# Fitting a helical minibinder to a Fusarium chromo domain

The surface this minibinder covered, on a chromo domain-containing protein from *Fusarium sambucinum* species complex, was both greasy and acidic. Tryptophan, tyrosine, methionine and isoleucine side chains offered nonpolar contact, with aspartates and glutamates among them. The structures and binding effects described here may be plausible, but all were computed rather than measured.

Target sequence: MNHRLVKSDYTVRLTIEMGNGRRIILPEREVQAVYPKIVYDYWKALGGRCSATGYDMWHPFHILGRRVKRGGNQLEYRVQWVGYSKRETSWESGEDLAIWSPELKEDYDKSVWMQE

Starting 74-residue binder: SLREDLVELARLAYRGDRKGVIEQAREILREYPGSEEATFVMRAFQQAKRGNMPRALEILRDNLPHLFPEEMRQ

The binder's helix 3 made most of the contact, flanked by helices 2 and 4. Each step introduced substitutions into the parent sequence, meaning the best design up to that point.

## 1. p.Lys49Arg + p.Arg50Met

On binder helix 3, Lys49 formed salt bridges with target Glu92 and Asp96 and touched Trp100, while Arg50 lay against target Trp58. Relative to the parent sequence, the substitutions made a poorer predicted binder and were dropped. Both new residues kept the same partners, so the contacts did not explain the loss.

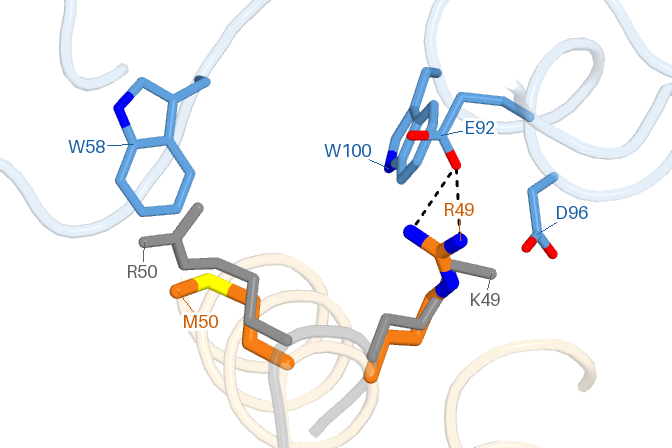
The p.Lys49Arg + p.Arg50Met sites, with old side chains in gray, new ones in orange, and target Trp58, Glu92, Asp96 and Trp100 in blue. Dashes in these pictures mark polar contacts in a single prediction; the discussion ignores those that don't recur across predictions.

## 2. p.Arg30Glu + p.Arg43Leu + p.Phe45Ile

Arg30, on binder helix 2, paired with target Glu95. On helix 3, Arg43 hydrogen-bonded to target Tyr10, touched Met57 and paired with Asp56, while Phe45 met target Asp96 and Trp100. Under these substitutions, the modelled interface became much weaker. No reliable binding arrangement emerged. Removing positive charges beside target acids probably hurt, though no substitution was tested alone.

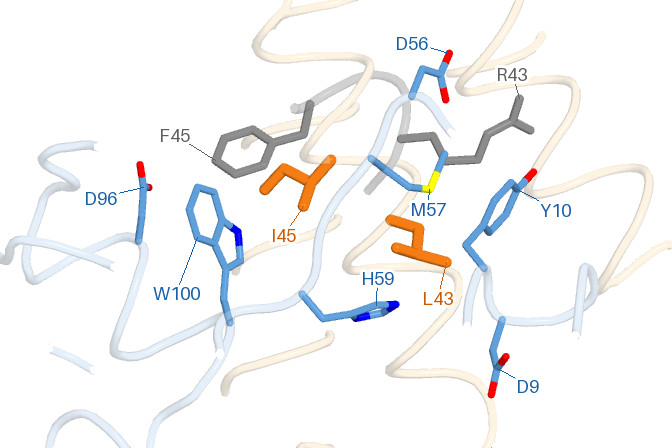
The p.Arg43Leu + p.Phe45Ile sites near target Tyr10, Asp56, Met57, Asp96 and Trp100.

## 3. p.Leu29Gln + p.Phe45Tyr + p.Arg55Glu

Binder Leu29, on helix 2, touched target Ile99, Phe45 met target Asp96 and Trp100, and Arg55, on helix 4, paired with target Asp56. The predicted outcome for engagement was a large loss. The binder could not be placed with certainty. Added polarity at greasy contacts and repulsion from Asp56 were both plausible causes.

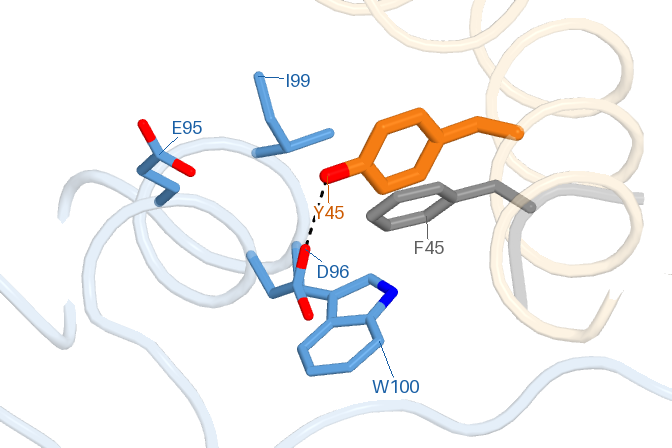
The p.Phe45Tyr site with target Glu95, Asp96, Ile99 and Trp100.

## 4. p.Thr39Ile

Thr39, on binder helix 3, rested against target Tyr10. This substitution made the design a better predicted binder, and it became the parent sequence. Ile39 kept the Tyr10 contact and also reached target Asp9. Isoleucine branches like threonine but is larger and lacks the hydroxyl, which likely suited the neighbouring aromatic ring.

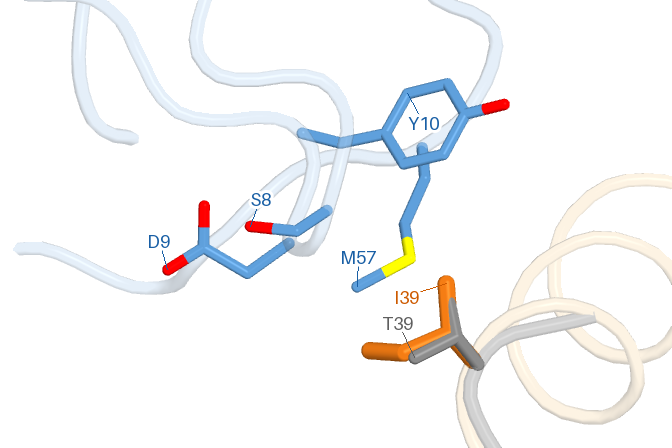
The p.Thr39Ile site with target Ser8, Asp9, Tyr10 and Met57.

## 5. p.Met42Arg + p.Arg55Glu

Met42, on binder helix 3, sat among target Met57, Ile99 and Trp100, and binder Arg55 paired with target Asp56. With these substitutions, the computed interface became far weaker. The model found no dependable fit. A charge within the nonpolar cluster could have been costly, as could an acid facing Asp56.

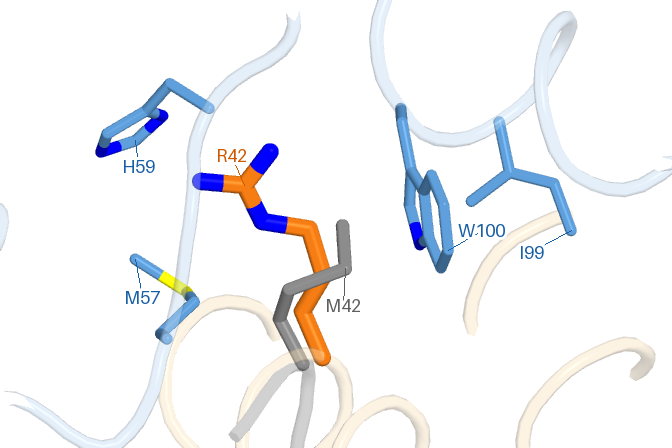
The p.Met42Arg site among target Met57, His59, Ile99 and Trp100.

## 6. p.Arg26Trp + p.Ile39Phe

Arg26, on binder helix 2, formed salt bridges with target Glu95 and Asp96 and touched Ile99. Binder Ile39 met target Asp9 and Tyr10. The result for predicted engagement was a heavy loss, and the binder's position became uncertain. Tryptophan cannot replace arginine's charge, and either new ring may have been too bulky.

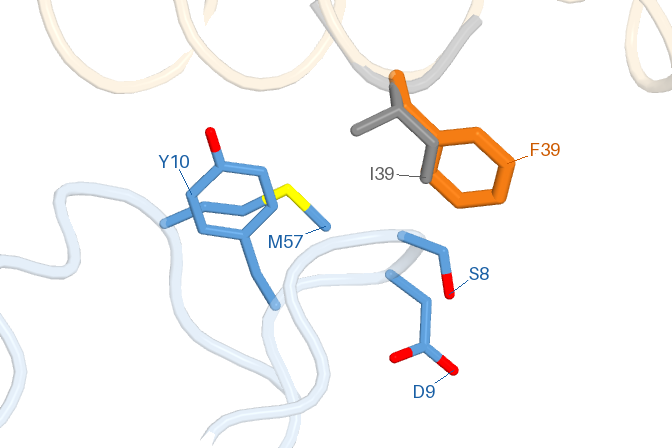
The p.Ile39Phe site, with the variant laid onto the parent's pose, near target Ser8, Asp9, Tyr10 and Met57.

## 7. p.Leu29Phe

Binder Leu29 made a nonpolar contact with target Ile99. Compared with the parent sequence, this variant was predicted to be a much poorer binder. Phe29 still touched Ile99, and binder Lys49 regained a salt bridge to target Glu92 that the parent lacked. These contacts did not account for the drop, although the rigid ring may have fitted less comfortably.

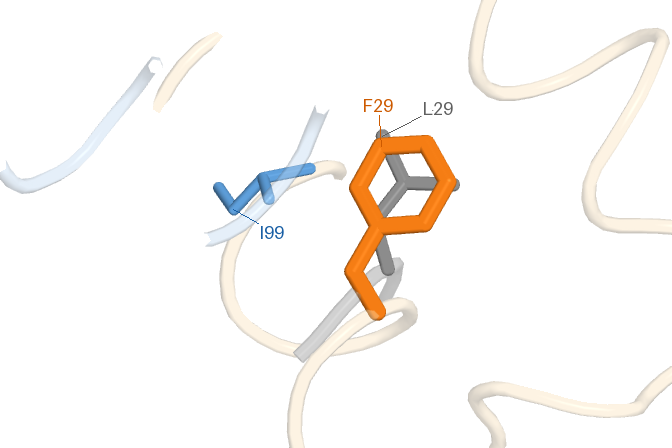
The p.Leu29Phe site beside target Ile99.

## 8. p.Arg26Ala + p.Arg43Lys + p.Ile59Lys

Binder Arg26 paired with target Glu95 and Asp96, and Arg43 engaged target Tyr10, Asp56 and Met57. Ile59, on binder helix 4, only grazed Asp56. Under these substitutions, the predicted interface became much weaker, with no convincing placement. The new lysines did not rescue the design, suggesting that the position and shape of a charged group mattered beyond net charge.

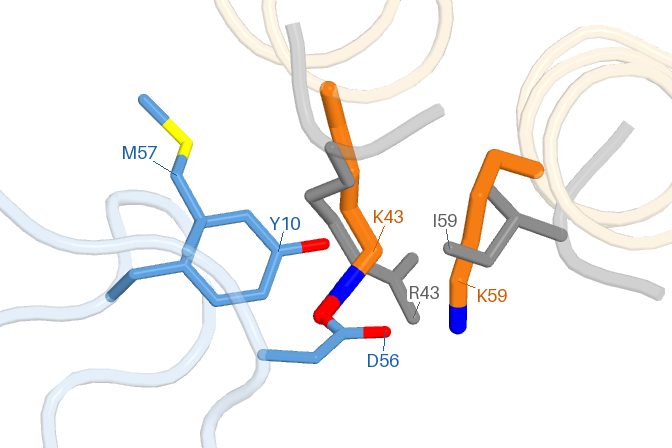
The p.Arg43Lys + p.Ile59Lys sites with target Tyr10, Asp56 and Met57.

## 9. p.Ile39Phe + p.Met42Ile

Binder Ile39 lay against target Asp9 and Tyr10, and a helical turn away Met42 met target Met57, Ile99 and Trp100. The computed outcome for engagement was a large loss. The complex was too uncertain to assign contacts. Phenylalanine may have crowded Tyr10, or branched isoleucine may have lacked methionine's flexible reach.

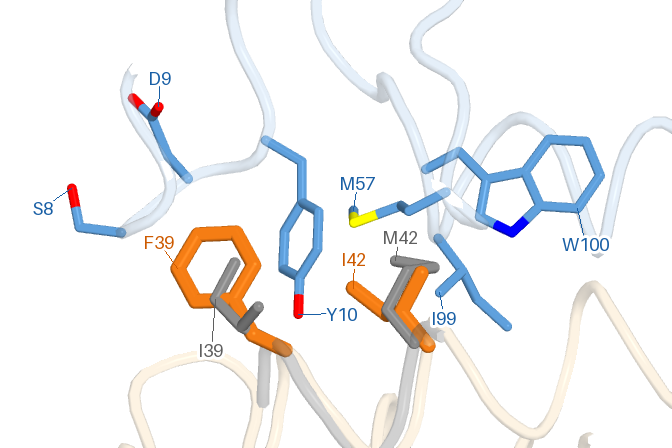
The p.Ile39Phe + p.Met42Ile sites near target Asp9, Tyr10, Met57, Ile99 and Trp100.

## 10. p.Arg26Met + p.Arg43Pro

Binder Arg26 paired with target Glu95 and Asp96, while Arg43 bonded to target Asp56 and Tyr10. Replacing them made a far poorer predicted binder than the parent sequence. Met26 and Pro43 still touched most of the same neighbours, but the salt bridges and hydrogen bond were gone. Binder Ile59 settled against target Asp56, and Met42 lost target Trp100. The missing polar bonds probably mattered, and proline may also have distorted helix 3.

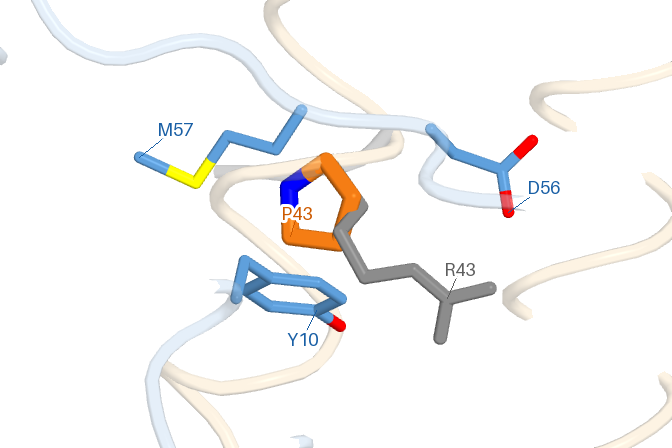
The p.Arg43Pro site with target Tyr10, Asp56 and Met57.

## 11. p.Arg43Gln + p.Phe45Asn + p.Gln47Phe

Along binder helix 3, Arg43 engaged target Tyr10, Asp56 and Met57, Phe45 met target Asp96 and Trp100, and Gln47 hydrogen-bonded to the target backbone at Asp56. With these substitutions, the modelled interface became far weaker, and no trustworthy arrangement appeared. The variant gave up a charge, a nonpolar ring and a backbone-binding amide, any of which could have contributed.

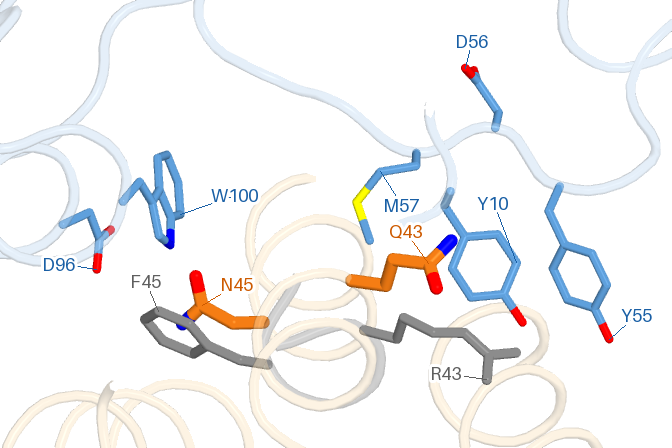
The p.Arg43Gln + p.Phe45Asn sites near target Tyr10, Asp56, Met57, Asp96 and Trp100.

## 12. p.Met42Gln + p.Phe45Met

Binder Met42 touched target Met57, Ile99 and Trp100, while Phe45 touched target Asp96 and Trp100. The predicted outcome for engagement was an improvement, and both substitutions joined the parent sequence.

Gln42 kept Met57 and Trp100 but released Ile99, and Met45 kept its predecessor's partners. Binder Ile39 now reached target Met57, while Lys49 recovered its salt bridge to target Glu92 and lost its close packing against Asp96. Flexible, uncharged side chains may have let helix 3 seat better, though neither substitution could be credited alone.

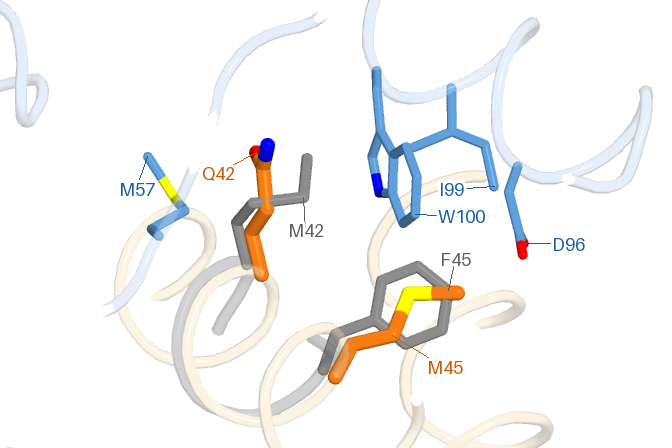
The p.Met42Gln + p.Phe45Met sites with target Met57, Asp96, Ile99 and Trp100.

## 13. p.Arg26Val + p.Gln47Tyr

Binder Arg26 paired with target Glu95 and Asp96, and Gln47 leaned on target Asp56 and bonded to its backbone. Relative to the new parent sequence, the variant was a much poorer binder in the model, with no well-defined position. Valine cannot form salt bridges, and tyrosine probably could not reproduce glutamine's hydrogen-bond geometry.

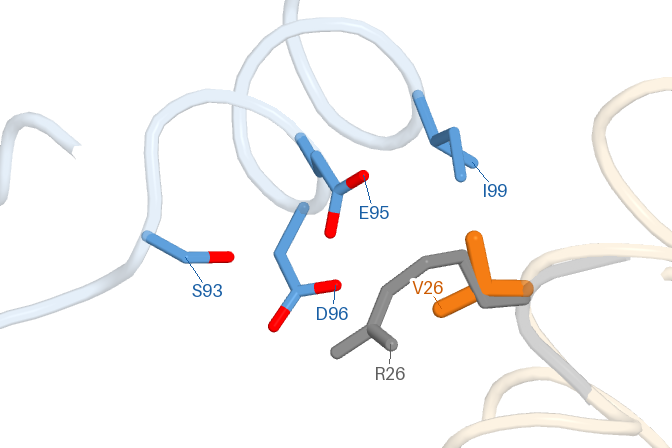
The p.Arg26Val site, with the variant laid onto the parent's pose, near target Ser93, Glu95, Asp96 and Ile99.

## 14. p.Arg43Pro + p.Ile59Glu

Binder Arg43 held target Tyr10, Met57 and Asp56, the last of which binder Ile59 just brushed. Under these substitutions, the computed interface became much weaker. The docking was left unresolved. Proline likely strained the helix as well as removing arginine's bonds, and glutamate may have repelled Asp56.

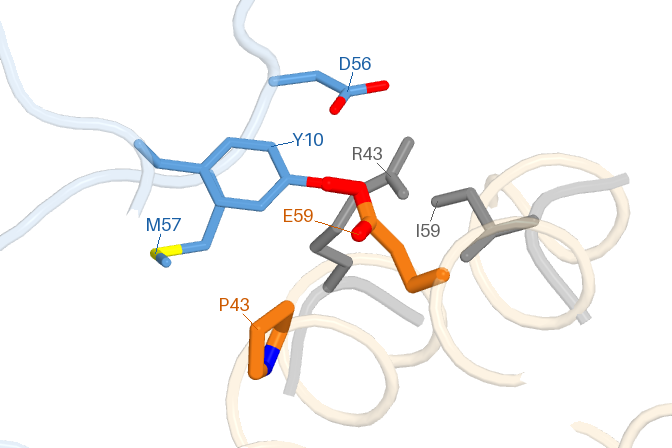
The p.Arg43Pro + p.Ile59Glu sites with target Tyr10, Asp56 and Met57.

## 15. p.Ile59His

Binder Ile59 had only marginal contact with target Asp56. The effect of this substitution on predicted engagement was a large loss. Yet His59 pressed against Asp56 and hydrogen-bonded to it, so the contacts offered no explanation. Isoleucine may have been supporting the binder's own fold, a role an extra interface bond would not replace.

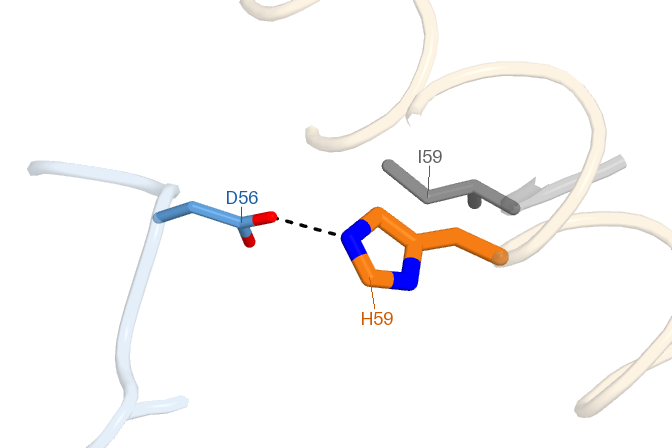
The p.Ile59His site beside target Asp56.

## 16. p.Ile39Phe + p.Met45Phe

Binder Ile39 now sat against target Tyr10 and Met57, and Met45 against target Asp96 and Trp100. The substitutions made a far poorer predicted binder than the parent sequence, and it could not be reliably placed. Phe45 had been tolerated earlier, whereas every variant carrying Phe39 fared badly. That pointed toward crowding at position 39, although Phe39 was never tested alone.

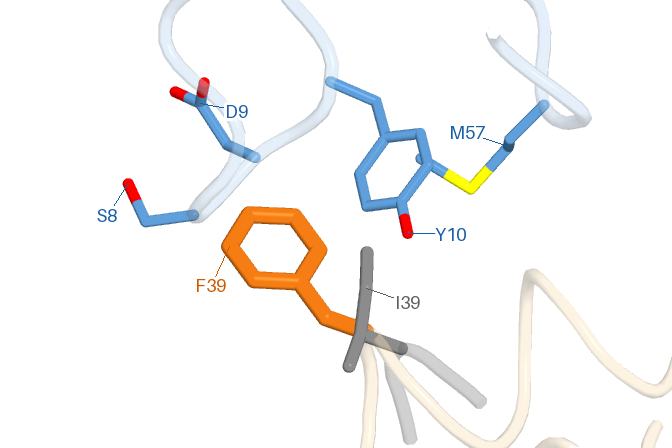
The p.Ile39Phe site with target Ser8, Asp9, Tyr10 and Met57.

## 17. p.Gln46Ile

Gln46, on binder helix 3, touched target Met57 and Trp100 and hydrogen-bonded to the backbone of Trp58. With this substitution alone, the modelled interface became far weaker, leaving no credible binding arrangement. Isoleucine's side chain cannot make that bond, so glutamine's amide probably served as an anchor amid nonpolar neighbours.

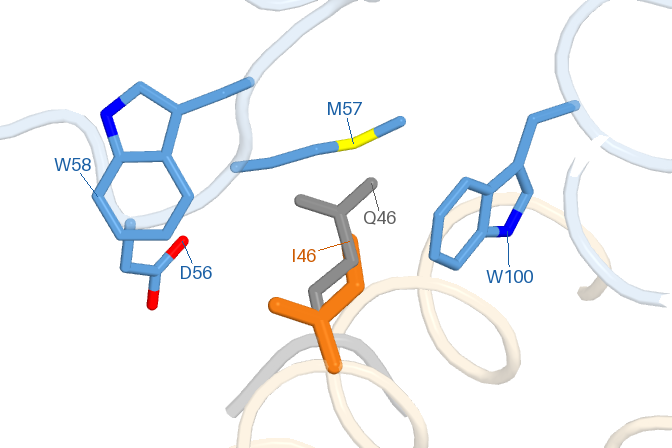
The p.Gln46Ile site with target Asp56, Met57, Trp58 and Trp100.

## 18. p.Leu29Glu + p.Arg55Ala

Binder Leu29 touched target Ile99, and Arg55 paired with target Asp56. The predicted outcome for engagement was a steep loss, with the binder's placement in doubt. Glutamate was likely a poor match for a greasy contact near target acids, and alanine could not maintain the salt bridge.

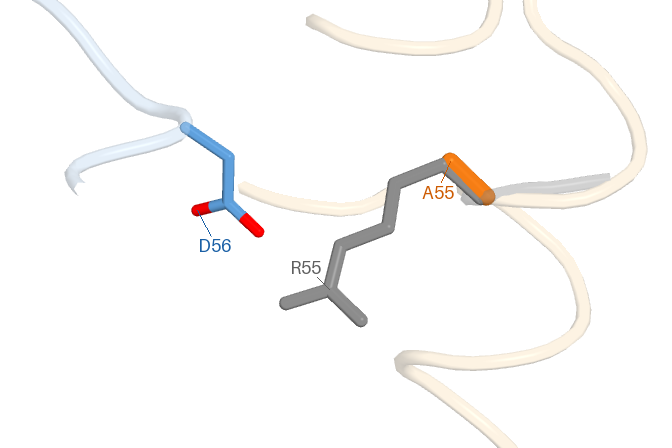
The p.Arg55Ala site, with the variant laid onto the parent's pose, beside target Asp56.

## 19. p.Glu4Ala + p.Lys19Glu + p.Asp62Glu

Binder Glu4, Lys19 and Asp62, on helices 1, 2 and 4 respectively, made no lasting contact with the target. Relative to the parent sequence, the substitutions made a better predicted binder and were kept. The new residues had no consistent target partners either. Binder Arg30 gained packing against target Glu95, while Gln46 lost target Met57. These shifts did not clearly explain the gain, which might have reflected helix stability or charge distribution.

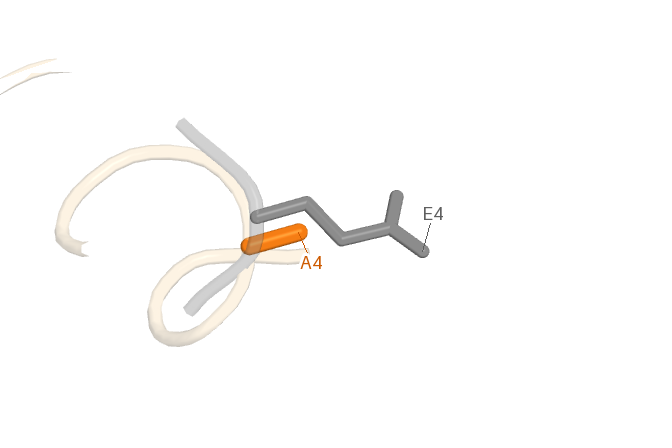
The p.Glu4Ala site, with no target residue close enough to draw.

## The resulting design and what the target wants

The best design came from step 19 and carried p.Glu4Ala + p.Lys19Glu + p.Thr39Ile + p.Met42Gln + p.Phe45Met + p.Asp62Glu. It was predicted to be a far better binder than the starting design, and its interface was modelled with confidence.

Final sequence: SLRADLVELARLAYRGDREGVIEQAREILREYPGSEEAIFVQRAMQQAKRGNMPRALEILRENLPHLFPEEMRQ

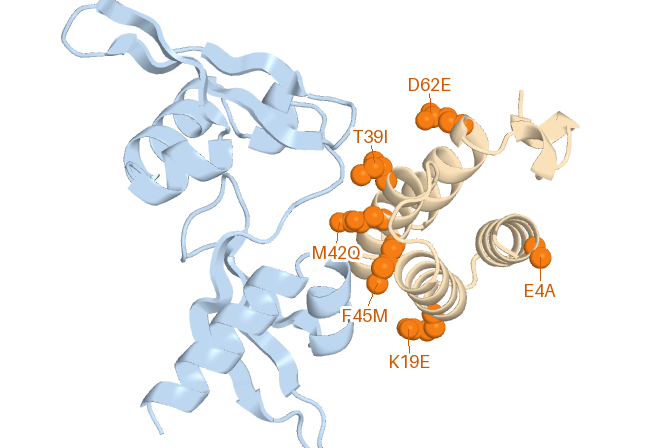
The final complex, with the target in pale blue, the binder in pale orange, and side chains that differ from the start as orange spheres.

The predictions favored medium-sized, uncharged side chains at the centre of binder helix 3. Ile39 covered target Asp9, Tyr10 and Met57, while flexible Gln42 and Met45 together met target Trp100. Binder Gln46 and Gln47 supplied amides to the target backbone at Trp58 and Asp56, with the clearest evidence for Gln46. On helix 2, Leu29 suited target Ile99.

Around that centre, the predictions favored long, positively charged side chains facing the target's acids: binder Arg26 at Glu95 and Asp96, Arg30 at Glu95, Lys49 at Glu92 and Asp96, and Arg43 and Arg55 at Asp56. Arg43 also bonded to target Tyr10, and Arg50 lay against target Trp58. These residues were only changed in combinations, so their individual worth remained uncertain.

The models argued against removing or reversing those charges, placing phenylalanine at binder position 29 or probably 39, introducing charge at 29 or 42, and putting proline at 43. They also favored keeping Ile59, whose replacement by histidine added a hydrogen bond yet greatly weakened predicted binding.